# Tuning a minibinder against an Fe-S cluster protein

A loop cysteine, lying near a second cysteine, is the most distinctive residue of this site on an Fe-S cluster protein from an unclassified Novosphingobium. All structures here are computed, and every verdict on binding is a prediction rather than a measurement.

The target, possibly one domain of the protein: MLAAAMELTKYPWNEAYGLKGTARSRSCGSAIEICLSLDVDGNVSAIGLKPHACAVGQAAASIFAQGVVGLNRDQLRNARQSLATWLADGGFTPDWPGMALLEPAQKYPARHSAILLAWDAALDALSK

The starting binder, 63 residues long: RSKEETRMIEFKKYSKILTGTLPYFLRMRDKYGKGEESKENFDAAEAQLAEVIRVFAEWLAAQ

The binder's first helix lays Ile17 against target Leu2, Ala5 and Met6, and Tyr24 against target Cys54. Its second helix adds Gln48 and Val55. Each mutant is made from the best design so far, called the reference, and compared with it. All edits are in the binder.

## 1. K13E, Y24F and R27L

By the model's reckoning, the K13E/Y24F/R27L mutant binds far more weakly than the reference. In the first helix, it reverses the charge paired with target Glu7, removes Tyr24's hydroxyl and gives up Arg27's hydrogen bonds to the backbone of target Gly29 and His52. No reliable pose emerges to show which loss matters.

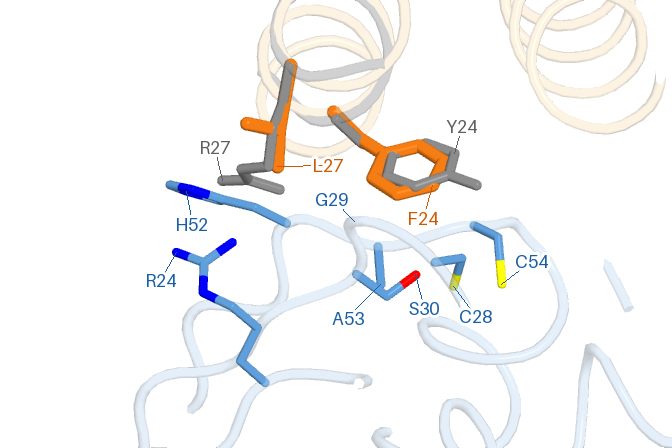
Y24F and R27L are overlaid on the reference pose near target Gly29, His52 and Cys54, with old side chains gray, new ones orange and target residues blue. Here and below, any dashes link polar atoms that lie close in one sampled model; only those that persist from model to model count as bonds in the text.

## 2. E10K and Y24K

The E10K and Y24K edits sharply reduce predicted affinity. Binder Glu10 only grazes target Met6, whereas Tyr24 covers target Gly29, Ser30, Ala53 and Cys54. A flexible, charged lysine probably replaces that flat ring poorly, though the mutant's placement is uncertain.

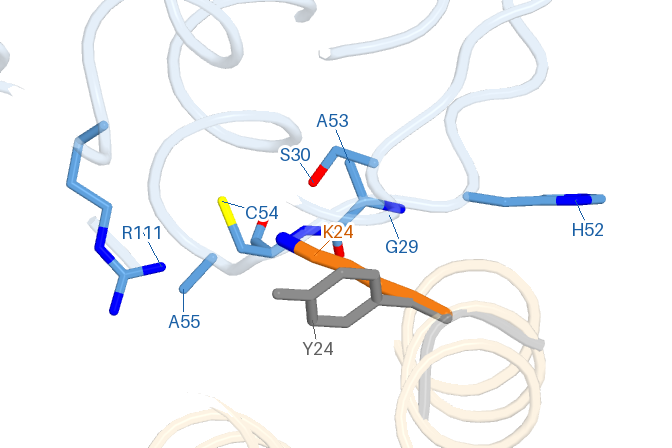
Y24K is overlaid on the reference pose beside target Gly29, Ser30, Ala53 and Cys54.

## 3. Y24D and M28L

If Y24D and M28L are introduced, the target is expected to find the binder a much looser partner. Binder Met28 hardly reaches target Gly29, so suspicion falls on the short, charged aspartate replacing the ring. There is no dependable pose to confirm this.

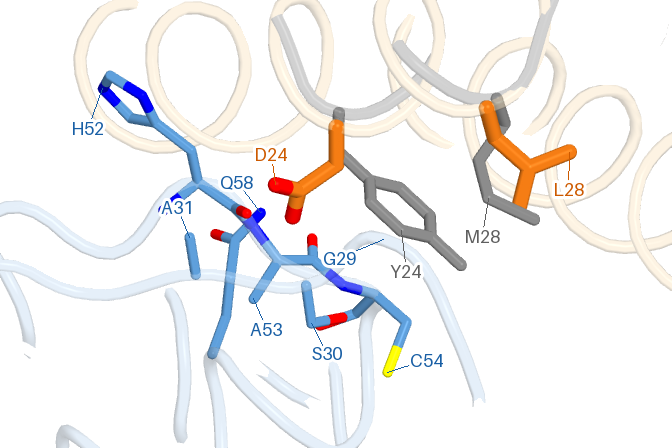
Y24D and M28L are overlaid on the reference pose near target Gly29, Ser30 and Cys54.

## 4. M28I and V55I

The M28I/V55I mutant's affinity is estimated to be much higher, and it becomes the reference. Ile28 merely brushes target Cys28 and Gly29, while Ile55 trades valine's packing against target Leu2 for glancing contact with Leu2 and Met6. These contacts do not explain the gain.

Changes elsewhere may contribute. Binder Asn41 now hydrogen-bonds to target Arg111 and binder Val52 meets target Leu2, although binder Lys16 loses its bond to the target's Leu49 backbone.

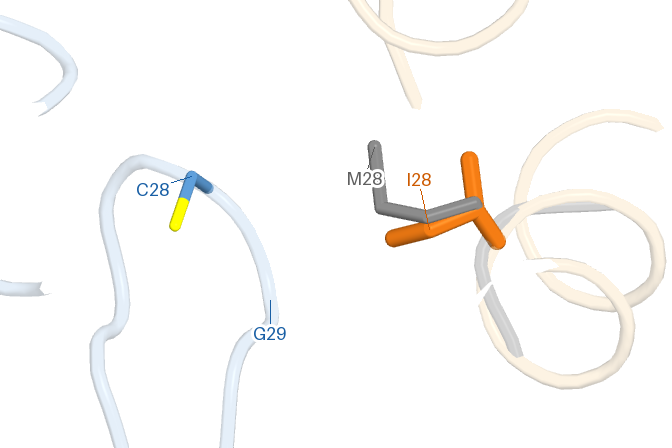
M28I is shown beside target Cys28 and Gly29.

## 5. K16Y, P23A and Y24E

The model rates K16Y/P23A/Y24E a far weaker binder than the reference. Each edit disturbs a first-helix contact: Lys16 with target Leu8 and Thr9, Pro23 with target His52, and Tyr24 with the target's Cys28 backbone and the patch around Cys54. The mutant cannot be placed reliably, but a charge at position 24 again accompanies a steep decline.

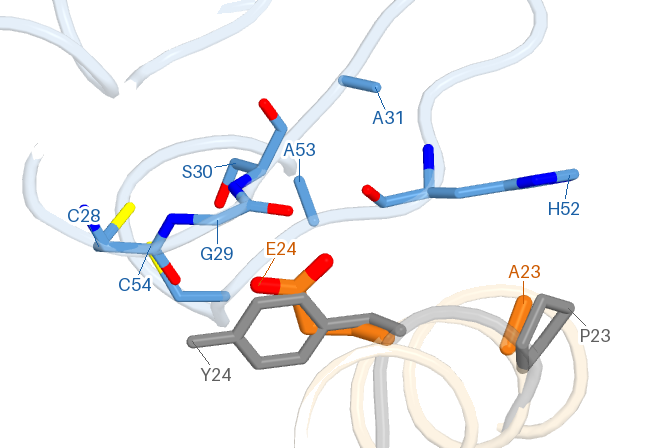
Y24E and P23A are overlaid on the reference pose near target Cys28, His52 and Cys54.

## 6. R1P, K13Q and N41E

Together, R1P, K13Q and N41E enhance predicted affinity, and all three are carried forward. Position 1, in a loop, makes no lasting contact either way. Gln13 exchanges lysine's salt bridge with target Glu7 for hydrogen bonds to target Gln58 and the Ala5 backbone, a role suited to an amide that both donates and accepts. Position 41 leaves target Cys28 and Arg111 to lie against Tyr108 and Ala110, bonding to the latter's backbone.

The pose shifts, bringing binder Ile9 onto target Thr9 and moving binder Lys16 from target Leu8 and Thr9 to Gln58. No single edit can take the credit.

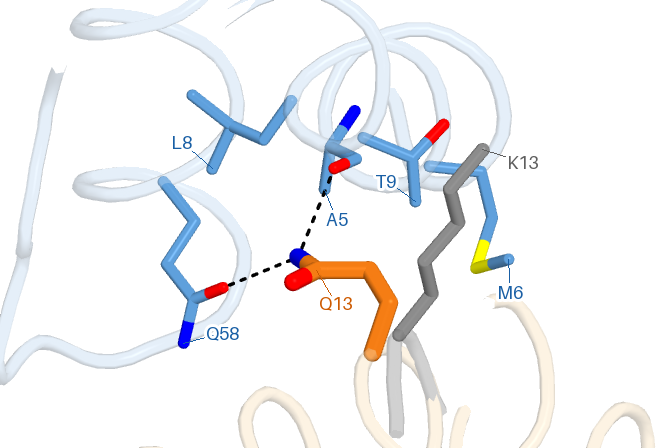
K13Q is shown near target Ala5, Met6 and Gln58, with the old binder laid onto the new pose.

## 7. Q13M and V52M

With Q13M and V52M built in, the target should find this binder a far looser partner, the model predicts. Methionine cannot reproduce Gln13's hydrogen bonds, and it adds bulk where Val52 skims target Leu2 and Ala55. The lost bonds seem the likelier cause, though the pose is unresolved.

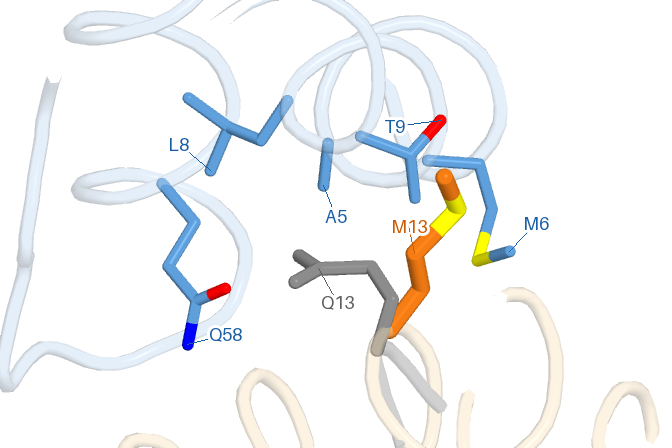
Q13M is overlaid on the reference pose beside target Ala5, Met6 and Gln58.

## 8. Q13L, Y24R and A45R

The Q13L/Y24R/A45R mutant's affinity is estimated to be far below the reference's. Leucine removes the amide at position 13, and both new arginines replace residues touching target Arg111. Charge repulsion is plausible, but there is no trustworthy structure to check.

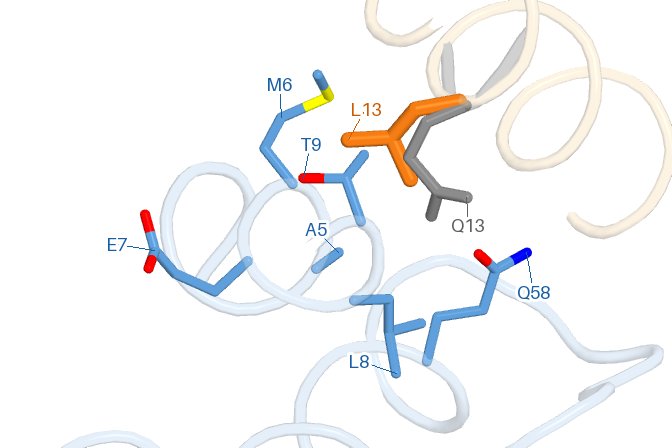
Q13L is overlaid on the reference pose near target Ala5, Thr9 and Gln58.

## 9. Y24F and I55V

By the model's reckoning, Y24F/I55V is a stronger binder, and it becomes the reference. Phe24 keeps tyrosine's contacts with target Cys28, Cys54 and Arg111 and adds Ala110. Position 55, back to valine, still rests on target Leu2, while binder Ala44 loses a backbone bond to target Arg111.

The shifted pose may suit a ring without a hydroxyl. Mutant 1 also carries Y24F, but in a different background and with different companions.

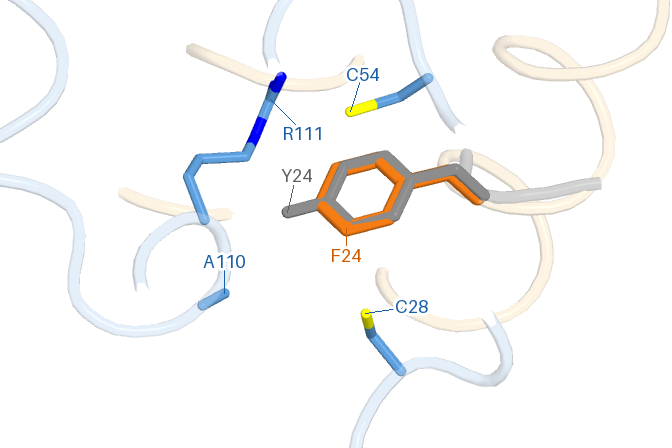
Y24F is shown among target Cys28, Cys54, Ala110 and Arg111.

## 10. E10Y and E41I

The E10Y and E41I edits greatly reduce computed affinity. Tyrosine adds bulk where Glu10 meets target Met6, and isoleucine's side chain cannot replace Glu41's bond to the target's Ala110 backbone. Without a credible pose, either could be responsible.

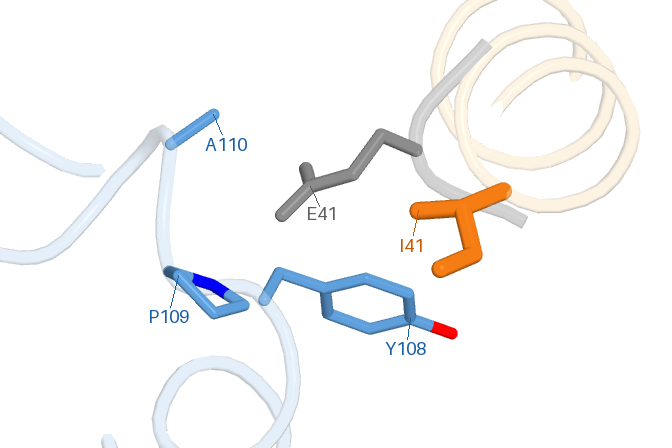
E41I is overlaid on the reference pose beside target Tyr108, Pro109 and Ala110.

## 11. F24M and E40Y

If F24M and E40Y are introduced, the binder is predicted to become a much looser partner. Met24 retains target Cys28, Cys54 and Arg111 but loses Ala110. Tyr40 settles against target Tyr108, which glutamate only grazes, and bonds to the target's Lys107 backbone. Added contacts thus guarantee nothing, and here they may fail to offset the loss of a rigid ring.

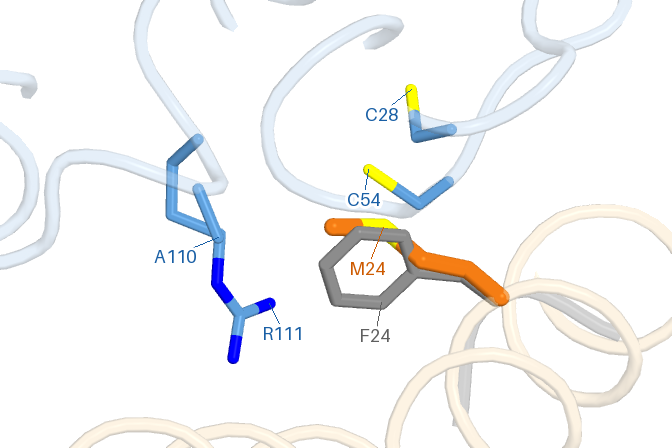
F24M is shown among target Cys28, Cys54, Ala110 and Arg111.

## 12. T21L and R27S

Affinity for T21L/R27S is estimated to be much lower than for the reference. Binder Thr21 and Arg27 hydrogen-bond to the target backbone at Ala55 and Cys28, respectively. Leucine lacks the hydroxyl and serine probably lacks the reach, although the mutant's own pose is uncertain.

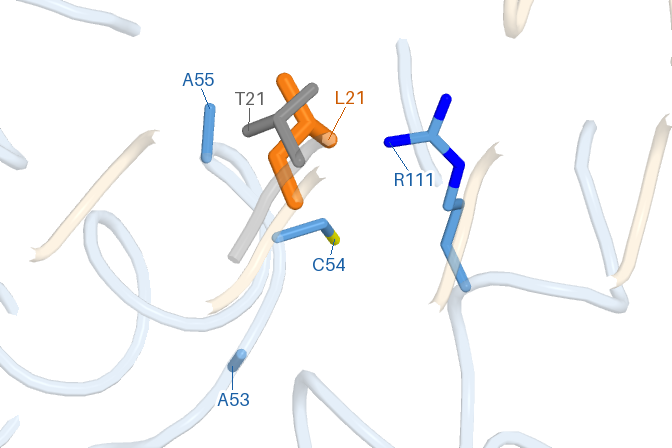
T21L is overlaid on the reference pose near target Cys54, Ala55 and Arg111.

## 13. Q13T and K31L

The model judges Q13T/K31L a far weaker binder than the reference. Thr13 still touches target Met6 and Thr9 but loses Leu8 and the bonds to Ala5 and Gln58, presumably because it is too short. Leu31 gives up only a faint contact with target Ser27. Binder Arg27 and Gln48 also lose their hydrogen bonds, suggesting a disturbance across the interface.

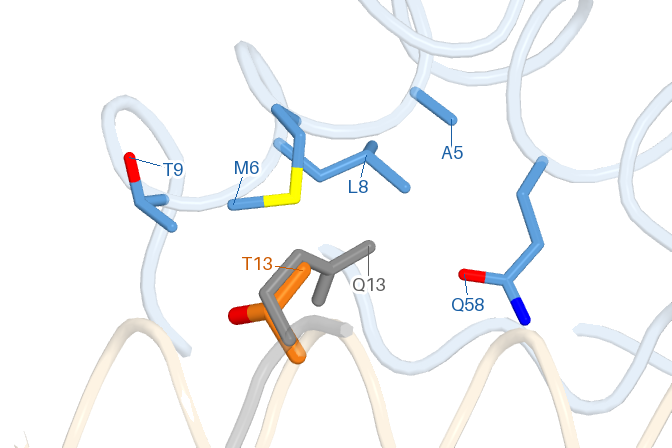
Q13T is shown with target Ala5, Met6, Leu8, Thr9 and Gln58.

## 14. E41T and Q48E

The E41T and Q48E pair is roughly neutral for predicted affinity, so the reference stays. Thr41 loses the bond to target Ala110 and most of its packing. Glu48 turns a hydrogen bond with target Arg111 into a salt bridge and bonds to the target's Ala55 backbone. Gain and loss may cancel.

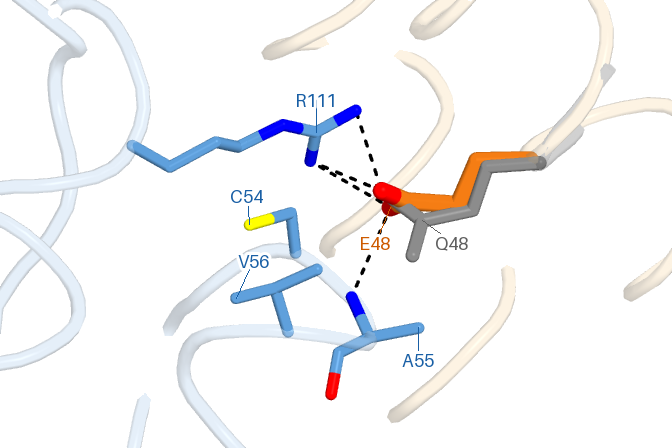
Q48E is shown near target Ala55 and Arg111.

## 15. E40D and E41D

Given E40D and E41D, the target is expected to find the binder an essentially unchanged partner, and neither edit is kept. Position 40 still skims target Tyr108. Asp41 preserves the packing against target Tyr108 and Ala110 and the backbone bond, so a shorter acid appears sufficient here.

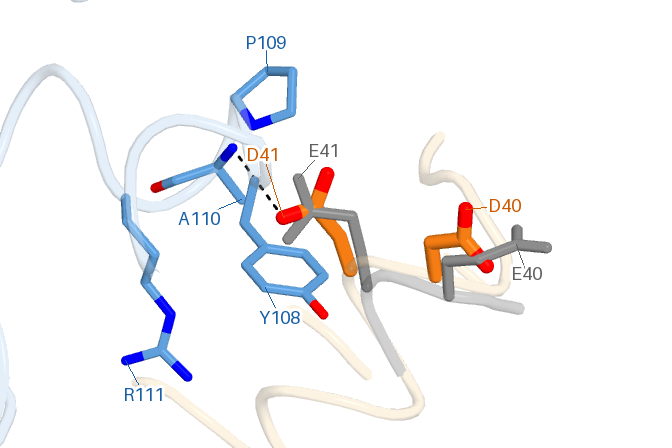
E41D and E40D are shown beside target Tyr108 and Ala110.

## 16. R27K, E41D and A45V

The R27K/E41D/A45V mutant's affinity is estimated to be lower than the reference's. Lys27 bonds to the target backbone at Ser27 instead of Cys28, and Asp41 this time lacks the bond to target Ala110. Val45, like alanine, scarcely meets target Arg111. Since mutant 15 tolerates Asp41, the cost probably lies in the other edits or the combination.

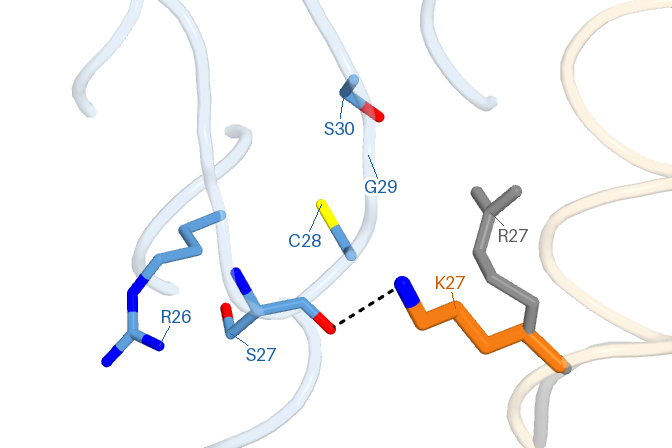
R27K is shown beside target Ser27 and Cys28.

## 17. F24Y and E41N

By the model's reckoning, F24Y/E41N binds more weakly than the reference. Tyr24 keeps the target cysteines but loses Ala110 and Arg111, while Asn41 loses target Tyr108 and the Ala110 backbone bond. Binder Gln48 also releases target Arg111. Together, these reversions seem to loosen the modelled hold on that part of the target.

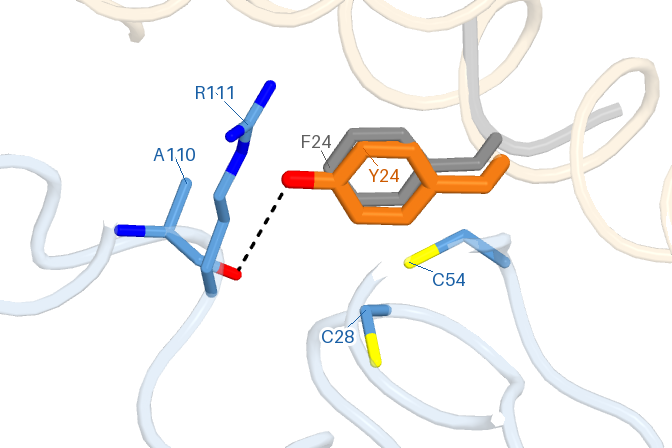
F24Y is shown among target Cys28, Cys54, Ala110 and Arg111.

## 18. Q13R and F24Y

The Q13R and F24Y edits sharply reduce predicted affinity. Arg13 abandons target Ala5 and Gln58 for the Met6 backbone and a salt bridge with Glu7. The pose shifts, returning binder Tyr24 to target Gly29 and Ala53, and binder Lys16 to target Leu49. This resembles the starting arrangement, suggesting that a positive charge at position 13 draws the binder back there.

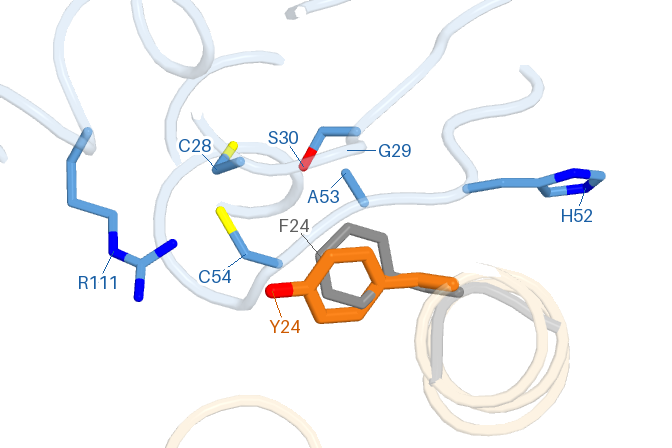
F24Y is shown near target Gly29, Ala53 and Cys54, with the old binder laid onto the new pose.

## 19. F24H and A44S

If F24H and A44S are introduced, the target is predicted to find an equally good partner, and the reference stands. His24 loses target Cys28 and Ala110 but keeps Cys54 and Arg111, adding a hydrogen bond to the arginine that may compensate. Ser44 rests on target Tyr108 as alanine does.

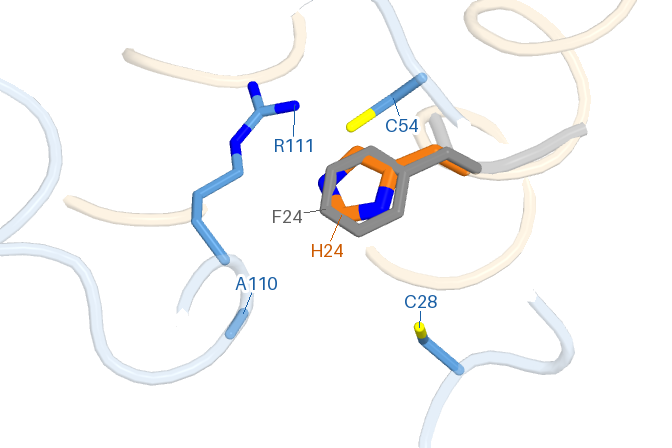
F24H is shown among target Cys28, Cys54, Ala110 and Arg111.

## What the target wants

The best design is mutant 9, predicted to bind far better than the start. It carries R1P, K13Q, Y24F, M28I and N41E, with V55I undone.

Its sequence: PSKEETRMIEFKQYSKILTGTLPFFLRIRDKYGKGEESKEEFDAAEAQLAEVIRVFAEWLAAQ

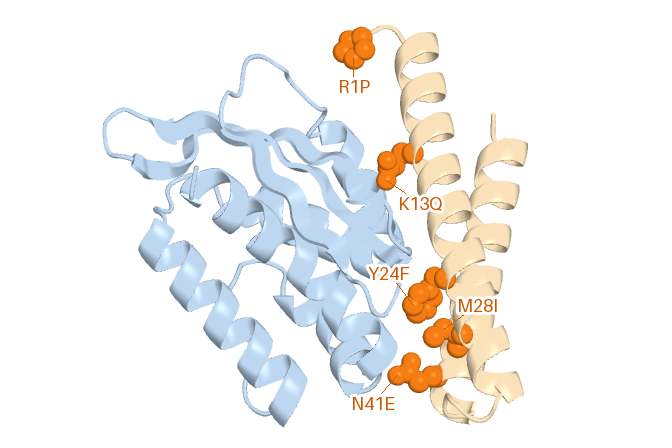
The final complex shows the target in pale blue and the binder in pale orange, with side chains that differ from the start as orange spheres.

Because every mutant combines edits, preferences at single positions are inferences. On the binder's first helix, the predictions favor glutamine at 13, bridging target Ala5 and Gln58. At 24 they favor a ring against target Cys54 and Arg111, either phenylalanine or histidine. They also support keeping Thr21 and Arg27 as donors to the target backbone. Ile28 arrives with a large gain but has no clear role in the contacts.

On the second helix, the predictions favor an acid at 41 beside target Tyr108 and Ala110, and glutamine or perhaps glutamate at 48 facing target Arg111. Nonpolar binder residues Ile17, Val52 and Val55 cover the target's helical patch of Leu2, Ala5 and Met6.

The predictions argue against charged, hydrophobic or shorter replacements for Gln13, charged or flexible side chains at 24, and giving up hydrogen bonds to the target backbone for hydrophobic bulk.